# Antibody Fv edits against an Immunity protein 30 domain-containing protein

The target is an Immunity protein 30 domain-containing protein from Bacteroidota.

Target sequence: MNASTLNKFLKDKSKVSLLKAEIDAEVSEYKKLMEKIGSSISIYFHEDESTFLNTYGLLNLINQTINGYLKDPELNYICDCLTLAENVEFENEKIKEIVFEIADQEIWGNYKSVDELKAITKILQK

Starting Fv, numbered sequentially along each chain: VH: QVQLVQSGAEVKKPGASVKVSCKASGYTFTKHSMHWVRQAPGQGLEWMGRILIKDDYKKYAPRLQDRVTMTRDTSTSTVYMELSSLRSEDTAVYYCARSDSSKGYGMDYWGQGTTVTVSS VL: DVVMTQSPLSLPVTLGQPASISCKSSQSFRNARRALYFNWFQQRPGQSPRRLIYELSNRDSGVPDRFSGSGSGTDFTLKISRVEAEDVGVYYCMQDFGTRLTFGQGTRLEIK

In silico complex, binder last:
């Protein structure tokens, strides 16, 4: 995934198809590796520019997943990329923690449910 | 110097509530988070939850989520932990612990502990 | 849920000898960055816990260089190269990735 492609989506949710097309092969591999106990997970995040993740961008990620335009493995992969990145800045600690919580599925064993994602959007909109 | 000073020991009856305070000094209070950890007699450490001070954003351990409330007062640099519907199993030493950066939950400084005894 | 399992639970050691405490995670830390959320704590008798090791292998301020942390995947280790009398206490591993922090059950280090 290129940071420049992610950043276009974070600013404009209509770019979701561009983002999905770019990450399709990476997410397919990621999903297969997540099913194997003890396997190493491959993350292909090319930081061709820096990323600033704010409330608006995070809401775009979560809402597009609630609406079915992003699948659970795609959301999880994007959040994993953000947690492993060197050139990502989060607006605040709450934004950072939510991204880490979403990515934490491999440690805690489950994707976030639609109801859990909706609860997060309410926290973000306060 | 970083200091976390907790309120004094408490004796409570089953069904009551307890509110423990943790007063912070020696650092920028709003740039850190505060955890609460308890230790029952002869037992290990149990994480209860944490609060992000600046954002007032809270997460609680699932086992305690229905009974624990964490709050903060930025004007007094104080965090509060309230545990309701007390049981004998809640008898423990309760610690506050600071995270040393916004990057993690490292618990680099600990309060002196507050003994809460729940007995009928 | 991640379970942190320590071994041994009781560790009698002769003064001046090495000691090693194991901590196993029920889930693999499948990349090196997630292993950096692994910590070790010491609790001396009658005292609050003290952080020894943060970010897998970094000694906290004032921690002697005889303490070292390492590990990867599911397996993590705290080593004390030469045990001293002041090292008596209970040692806890802890992971703090995401929103669920978990401690190991503790290892009691005693001088025999």
């Amino acid at each position: 995934m290129n940071a420049s492609t992610l950043n276009k989506f974070l600013k404009d949710k209509s770019k979701v198809s561009l983002l999905k097309a770019e990450i399709d092969a990476e997410v397919s591999e990621y999903k297969k590796l997540m099913e194997k106990i003890g396997s190493s997970i491959s993350i292909y995040f090319h930081e061709d520019e820096s990323t600033f993740l704010n409330t608006y961008g995070l809401l775009n990620l979560i809402n597009q997943t609630i609406n079915g335009y992003l699948k659970d493995p795609e959301l999880n992969y994007i959040c994993d990329c953000l947690t492993l990145a060197e050139n990502v800045e989060f607006e605040n600690e709450k934004i950072k923690e939510i991204v880490f919580e979403i990515a934490d599925q491999e440690i805690w064993g489950n994707y976030k449910s639609v109801d859990e994602l909706k609860a997060i959007t309410k926290i973000l909109q306060k | 110097q970083v200091q976390l000073v907790q309120s004094g020991a408490e004796v409570k009856k089953p069904g009551a509530s307890v509110k423990v305070s943790c007063k912070a000094s020696g650092y920028t209070f709003t740039k850190h988070s505060m955890h609460w950890v308890r230790q029952a007699p002869g037992q290990g450490l149990e994480w209860m939850g944490r609060i992000l001070i600046k954002d007032d954003y809270k997460k609680y351990a699932p086992r305690l989520q229905d009974r624990v409330t964490m709050t903060r007062d930025t004007s007094t640099s104080t965090v509060y932990m309230e545990l309701s519907s007390l049981r004998s199993e809640d008898t423990a030493v309760y610690y506050c612990a600071r995270s040393d950066s916004s990057k993690g939950y490292g618990m680099d400084y600990w309060g002196q502990g507050t003994t809460v005894t729940v007995s009928s | 849920d991640v379970v942190m399992t320590q071994s041994p639970l009781s560790l009698p050691v002769t003064l001046g000898q090495p000691a090693s405490i194991s901590c196993k995670s029920s889930q693999s830390f499948r990349n090196a960055r997630r292993a950096l959320y692994f910590n070790w704590f010491q609790q001396r008798p009658g005292q609050s816990p003290r952080r020894l090791i943060y970010e897998l292998s970094n000694r906290d301020s004032g921690v002697p260089d005889r303490f070292s942390g390492s590990g990867s995947g599911t397996d993590f280790t705290l080593k004390i190269s030469r045990v001293e009398a002041e090292d008596v206490g209970v040692y806890y591993c802890m992971q703090d990735f995401g929103t669920r922090l978990t401690f190991g059950q503790g290892t009691r280090l005693e001088i025999k």

All structures and binding effects described here are computed predictions, not measurements.

## Step 1: glutamine in place of VH Asp55

With glutamine in place of VH Asp55, predicted affinity falls sharply. This CDR-H2 aspartate rests against target Asn92 and Lys94 and hydrogen-bonds to the Lys94 backbone. The variant cannot be placed reliably, but glutamine may be too long to keep that bond. The starting Fv remains the working design.

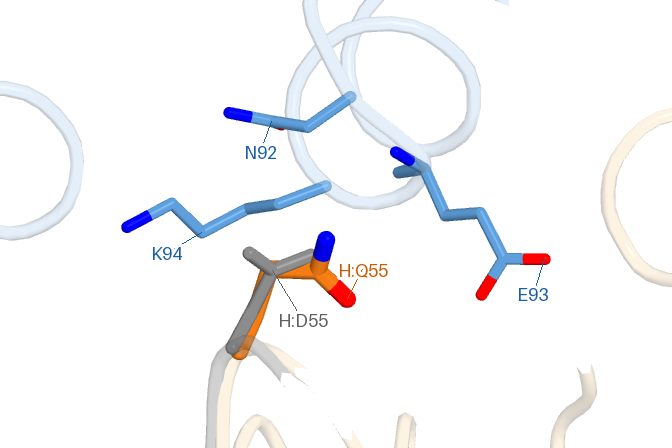
Glutamine (orange) in place of VH Asp55 (gray), with target Asn92, Glu93 and Lys94 (blue). These views use one predicted model apiece and draw its polar contacts as dashes; only those that persist from model to model count as bonds in the text.

## Step 2: leucine in place of VL Phe97, proline in place of VL Arg100

Leucine at VL 97 with proline at VL 100 ranks below the working design in predicted binding. In CDR-L3, leucine keeps the phenylalanine's contact with target Ile107 but loses target Phe100, while proline still meets target Trp108. Salt bridges also rearrange elsewhere, so the cause is unclear. Both edits are dropped.

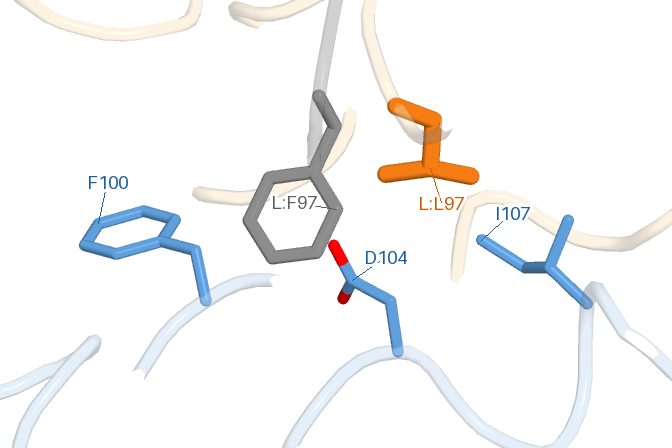
Leucine in place of VL Phe97, with target Phe100, Asp104 and Ile107.

## Step 3: arginine in place of VH Tyr105

For arginine in place of VH Tyr105, predicted binding is about unchanged. The CDR-H3 tyrosine has no consistent contact here, whereas arginine forms a salt bridge with target Glu97. That glutamate already pairs with VH Arg50, so another positive charge may add little. Tyrosine stays.

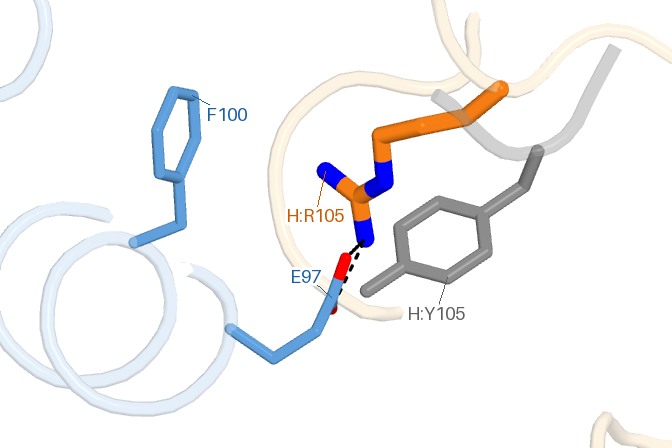
Arginine in place of VH Tyr105, with target Glu97 and Phe100.

## Step 4: phenylalanine in place of VL Tyr37, leucine in place of VL Phe97

Phenylalanine at VL 37 with leucine at VL 97 is a predicted setback. Both original rings lie against target Phe100, and the variant has no dependable pose. Leucine at 97 is shared with step 2, which casts suspicion on it without isolating it. Neither edit is kept.

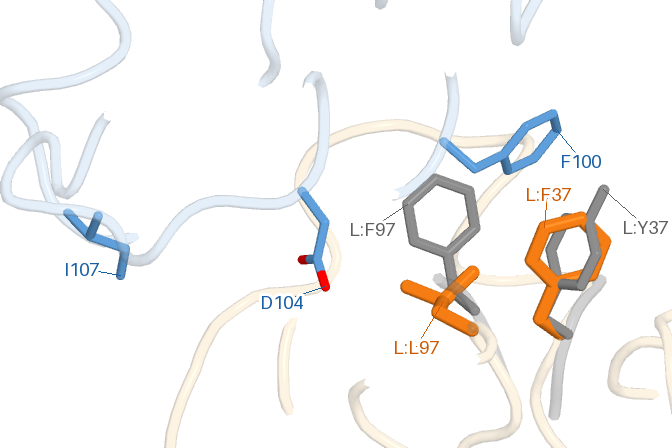
Phenylalanine in place of VL Tyr37 and leucine in place of VL Phe97, with target Phe100, Asp104 and Ile107.

## Step 5: histidine in place of VH Gly104, phenylalanine in place of VL Gly98

When histidine at VH 104 and phenylalanine at VL 98 are modeled, the complex is stabilized. In CDR-H3, histidine grazes target Lys96 where glycine had no steady partner. In CDR-L3, phenylalanine lies against target Asp104, which glycine only brushed. VL Asp1 and Gln27 also gain hydrogen bonds with target Glu106. Added packing plausibly helps, though neither edit can take sole credit. Both enter the working design.

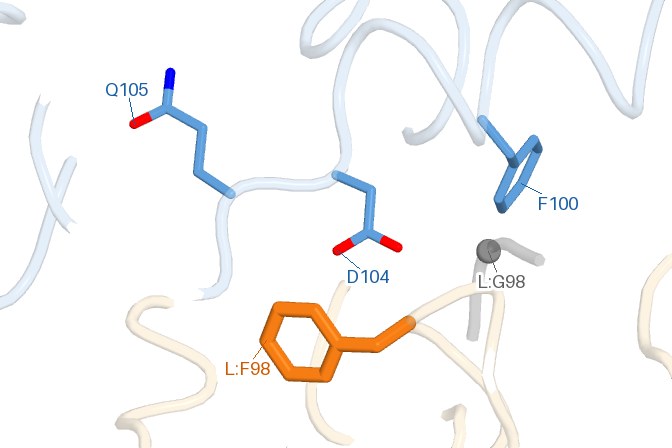
Phenylalanine in place of VL Gly98, with target Phe100, Asp104 and Gln105.

## Step 6: glutamine in place of VH Asp55

On this background, the VH Gln55 variant is expected to bind much less strongly. Glutamine still touches target Lys94 but loses the bond to its backbone and the contact with target Asn92, and the binder shifts. The short aspartate appears to hold CDR-H2 in position, and it stays.

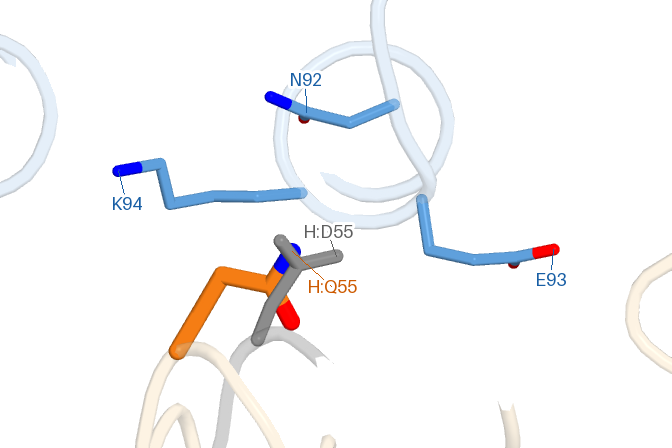
Glutamine in place of VH Asp55, with target Asn92, Glu93 and Lys94.

## Step 7: glutamate in place of VL Thr99

Putting glutamate in place of VL Thr99 lowers predicted affinity greatly. The CDR-L3 threonine fits against target Phe100 and Glu101 and hydrogen-bonds to target Asp104 through both backbone and side chain. No trustworthy pose emerges, but a longer, negative side chain would likely be repelled by these acids. Threonine stays.

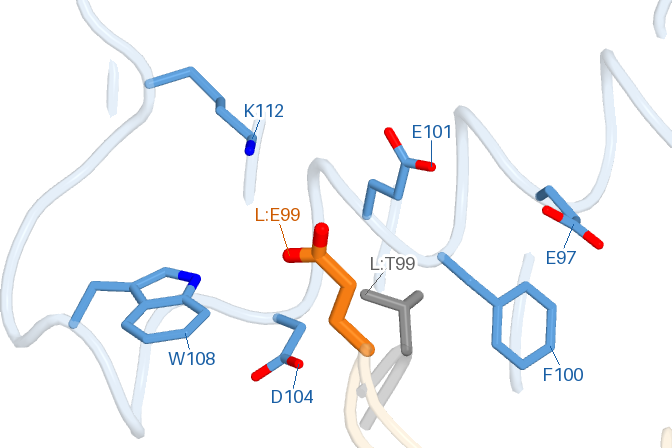
Glutamate in place of VL Thr99, with target residues including Glu97, Phe100, Glu101 and Asp104.

## Step 8: leucine in place of VH Tyr57, proline in place of VL Arg33

Prediction places leucine at VH 57 with proline at VL 33 far below the working design. The CDR-H2 tyrosine spans target Lys94, Glu97, Glu101 and Ile123, hydrogen-bonding to Glu101. The CDR-L1 arginine touches target Leu84 and bonds to its backbone. The variant's placement is uncertain, and either loss could matter. Both edits are dropped.

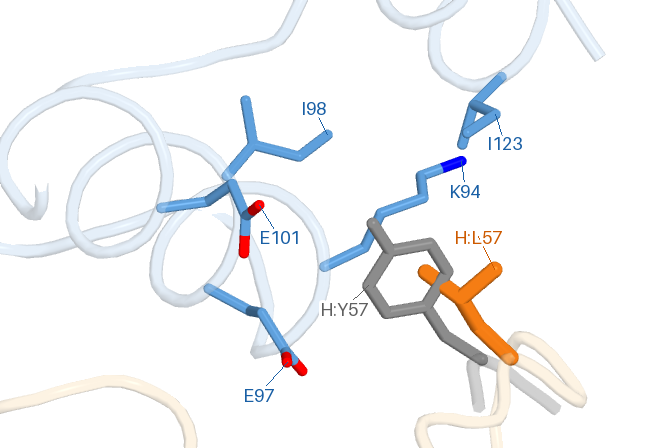
Leucine in place of VH Tyr57, with target Lys94, Glu97, Ile98, Glu101 and Ile123.

## Step 9: histidine in place of VH Tyr57

With histidine in place of VH Tyr57, predicted binding deteriorates severely. This edit isolates the position, although it yields no reliable pose. The smaller, more polar ring probably cannot both cover the tyrosine's patch and reach target Glu101. Tyrosine is retained.

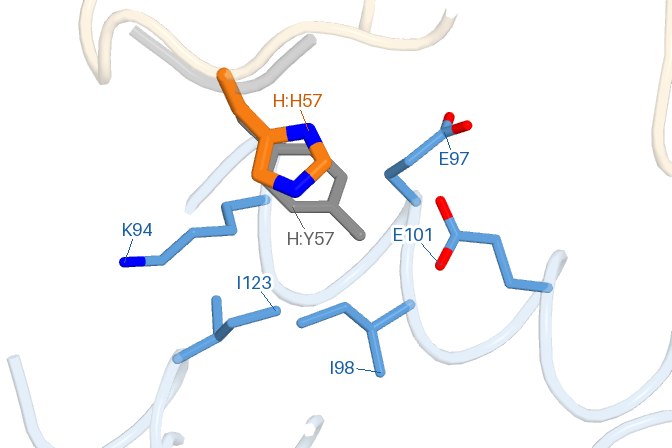
Histidine in place of VH Tyr57, laid onto the earlier design's pose, with target Lys94, Glu97, Ile98, Glu101 and Ile123.

## Step 10: aspartate in place of VH Leu52

Aspartate in place of VH Leu52 is a large predicted setback. The CDR-H2 leucine lies across target Glu93, Lys94 and Glu97, whereas aspartate keeps only Glu93 and brings a like charge close to it. VH Asp55 and Tyr57 also lose their hydrogen bonds, suggesting that repulsion unsettles the loop. Leucine stays.

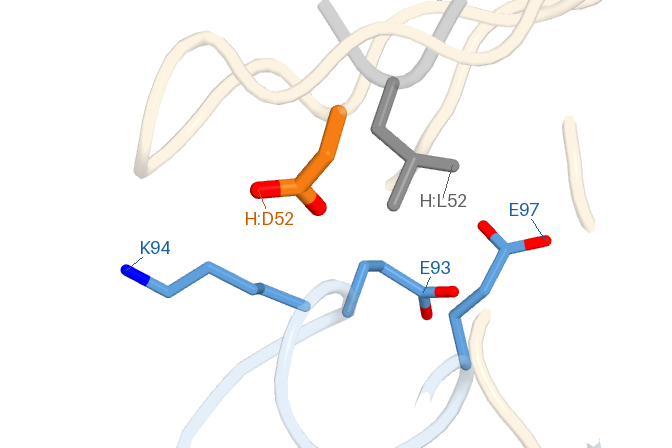
Aspartate in place of VH Leu52, with target Glu93, Lys94 and Glu97.

## Step 11: histidine in place of VL Asn31

Histidine in place of VL Asn31 stabilizes the modeled complex. The CDR-L1 asparagine only skims target Ile41 and Leu84. Histidine settles against both and hydrogen-bonds to target Asp80. A ring with polar nitrogens seems to suit this spot, where hydrophobic side chains border an acid, though contacts also change elsewhere. The edit joins the working design.

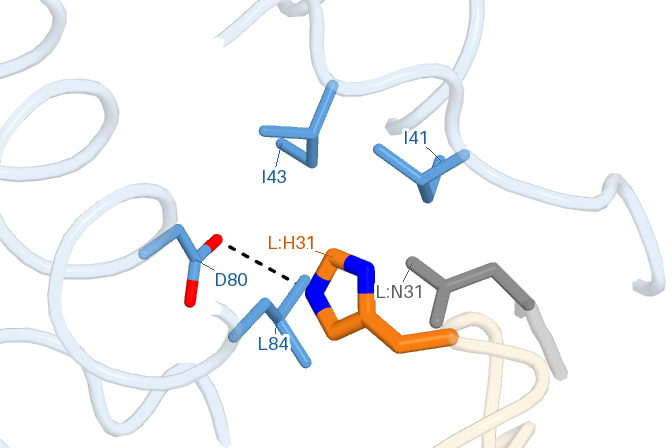
Histidine in place of VL Asn31, with target Ile41, Ile43, Asp80 and Leu84.

## Step 12: glutamine in place of VH Asp55

With VL His31 present, the VH Gln55 variant is predicted to bind less strongly. Aspartate now bonds to the backbones of target Glu93 and Lys94 and touches Asn92, while glutamine merely rests on Lys94. The penalty is smaller than before, but again points to a need for aspartate's short reach or its charge. The edit is dropped.

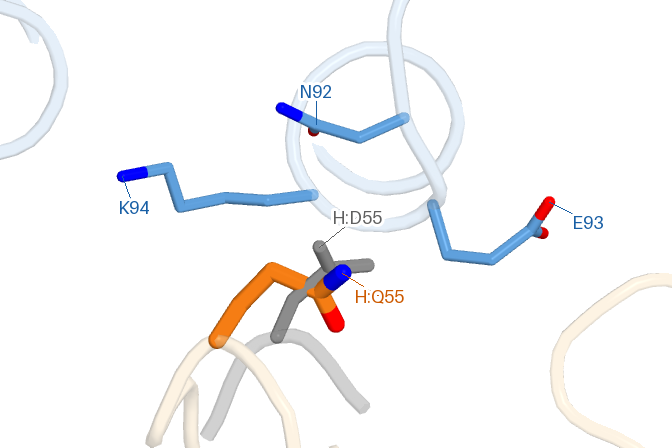
Glutamine in place of VH Asp55, with target Asn92, Glu93 and Lys94.

## Step 13: glutamate in place of VH Tyr57, asparagine in place of VL Thr99

With glutamate at VH 57 and asparagine at VL 99, predicted affinity falls steeply. Both original residues press against target Glu101, with tyrosine bonding to it and threonine to target Asp104. The variant cannot be positioned with confidence. An acid facing target Glu97 and Glu101 is a plausible cause, but asparagine's share is unknown. Neither edit is kept.

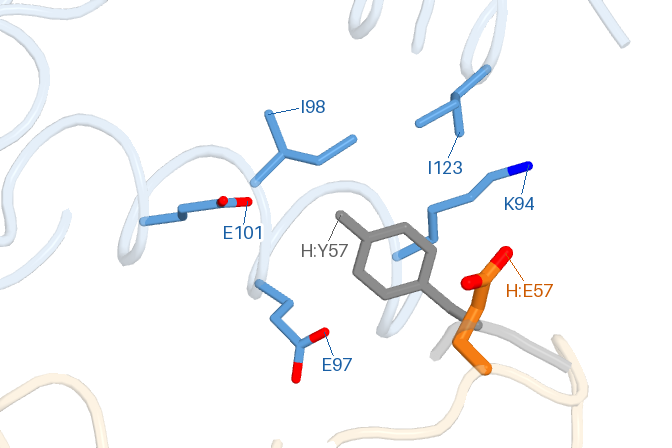
Glutamate in place of VH Tyr57, with target Lys94, Glu97, Ile98, Glu101 and Ile123.

## Step 14: lysine in place of VL Arg33, glycine in place of VL Phe98

Lysine at VL 33 with glycine at VL 98 ranks below the working design in computed binding. Lysine keeps the charge but loses arginine's packing and backbone bond at target Leu84. Glycine only brushes target Asp104, where phenylalanine covered Asp104, Gln105 and Glu106. Either loss could explain the result, and both edits are dropped.

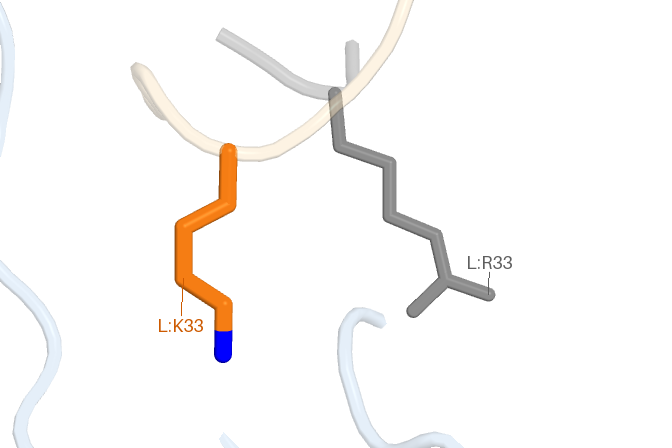
Lysine in place of VL Arg33, with the old binder laid onto the new pose and no target residue close enough to draw.

## The final design and what the target wants

The best design comes from step 11 and carries VH His104, VL His31 and VL Phe98. Its predicted binding is far better than that of the starting Fv, and its interface is modeled with moderate confidence.

Final sequence: VH: QVQLVQSGAEVKKPGASVKVSCKASGYTFTKHSMHWVRQAPGQGLEWMGRILIKDDYKKYAPRLQDRVTMTRDTSTSTVYMELSSLRSEDTAVYYCARSDSSKHYGMDYWGQGTTVTVSS VL: DVVMTQSPLSLPVTLGQPASISCKSSQSFRHARRALYFNWFQQRPGQSPRRLIYELSNRDSGVPDRFSGSGSGTDFTLKISRVEAEDVGVYYCMQDFFTRLTFGQGTRLEIK

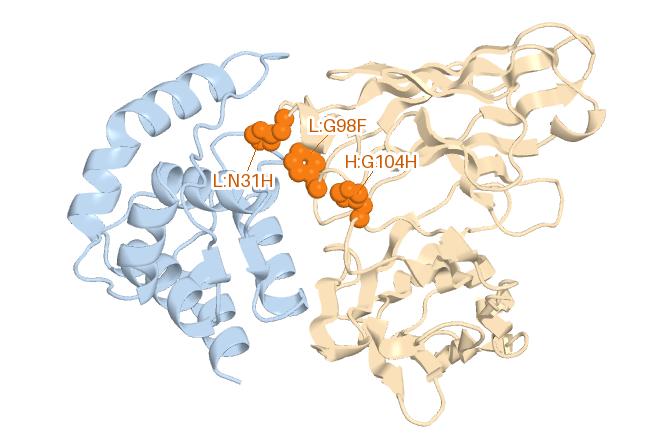
The final complex, with the target pale blue, the binder pale orange and the side chains that differ from the start as orange spheres.

In VH, the predictions favor keeping CDR-H2 intact: hydrophobic Leu52 against target Glu93 and Glu97, short Asp55 bonding to the target backbone at Glu93 and Lys94, and the large ring of Tyr57 with its bond to target Glu101. VH Arg50 and Lys59 supply salt bridges, though neither is varied.

In VL, they favor a polar ring at 31, between target Ile41, Asp80 and Leu84, and a small hydrogen-bonding threonine at 99, beside target Asp104. Support for VL Arg33, Phe97 and Phe98, and for VH His104, comes only from paired edits.

The predictions disfavor new acids at VH 52 and VL 99, which face acidic target residues, as well as glutamine at VH 55 and smaller replacements for VH Tyr57. An extra salt bridge from VH 105 to target Glu97 brings no clear predicted gain.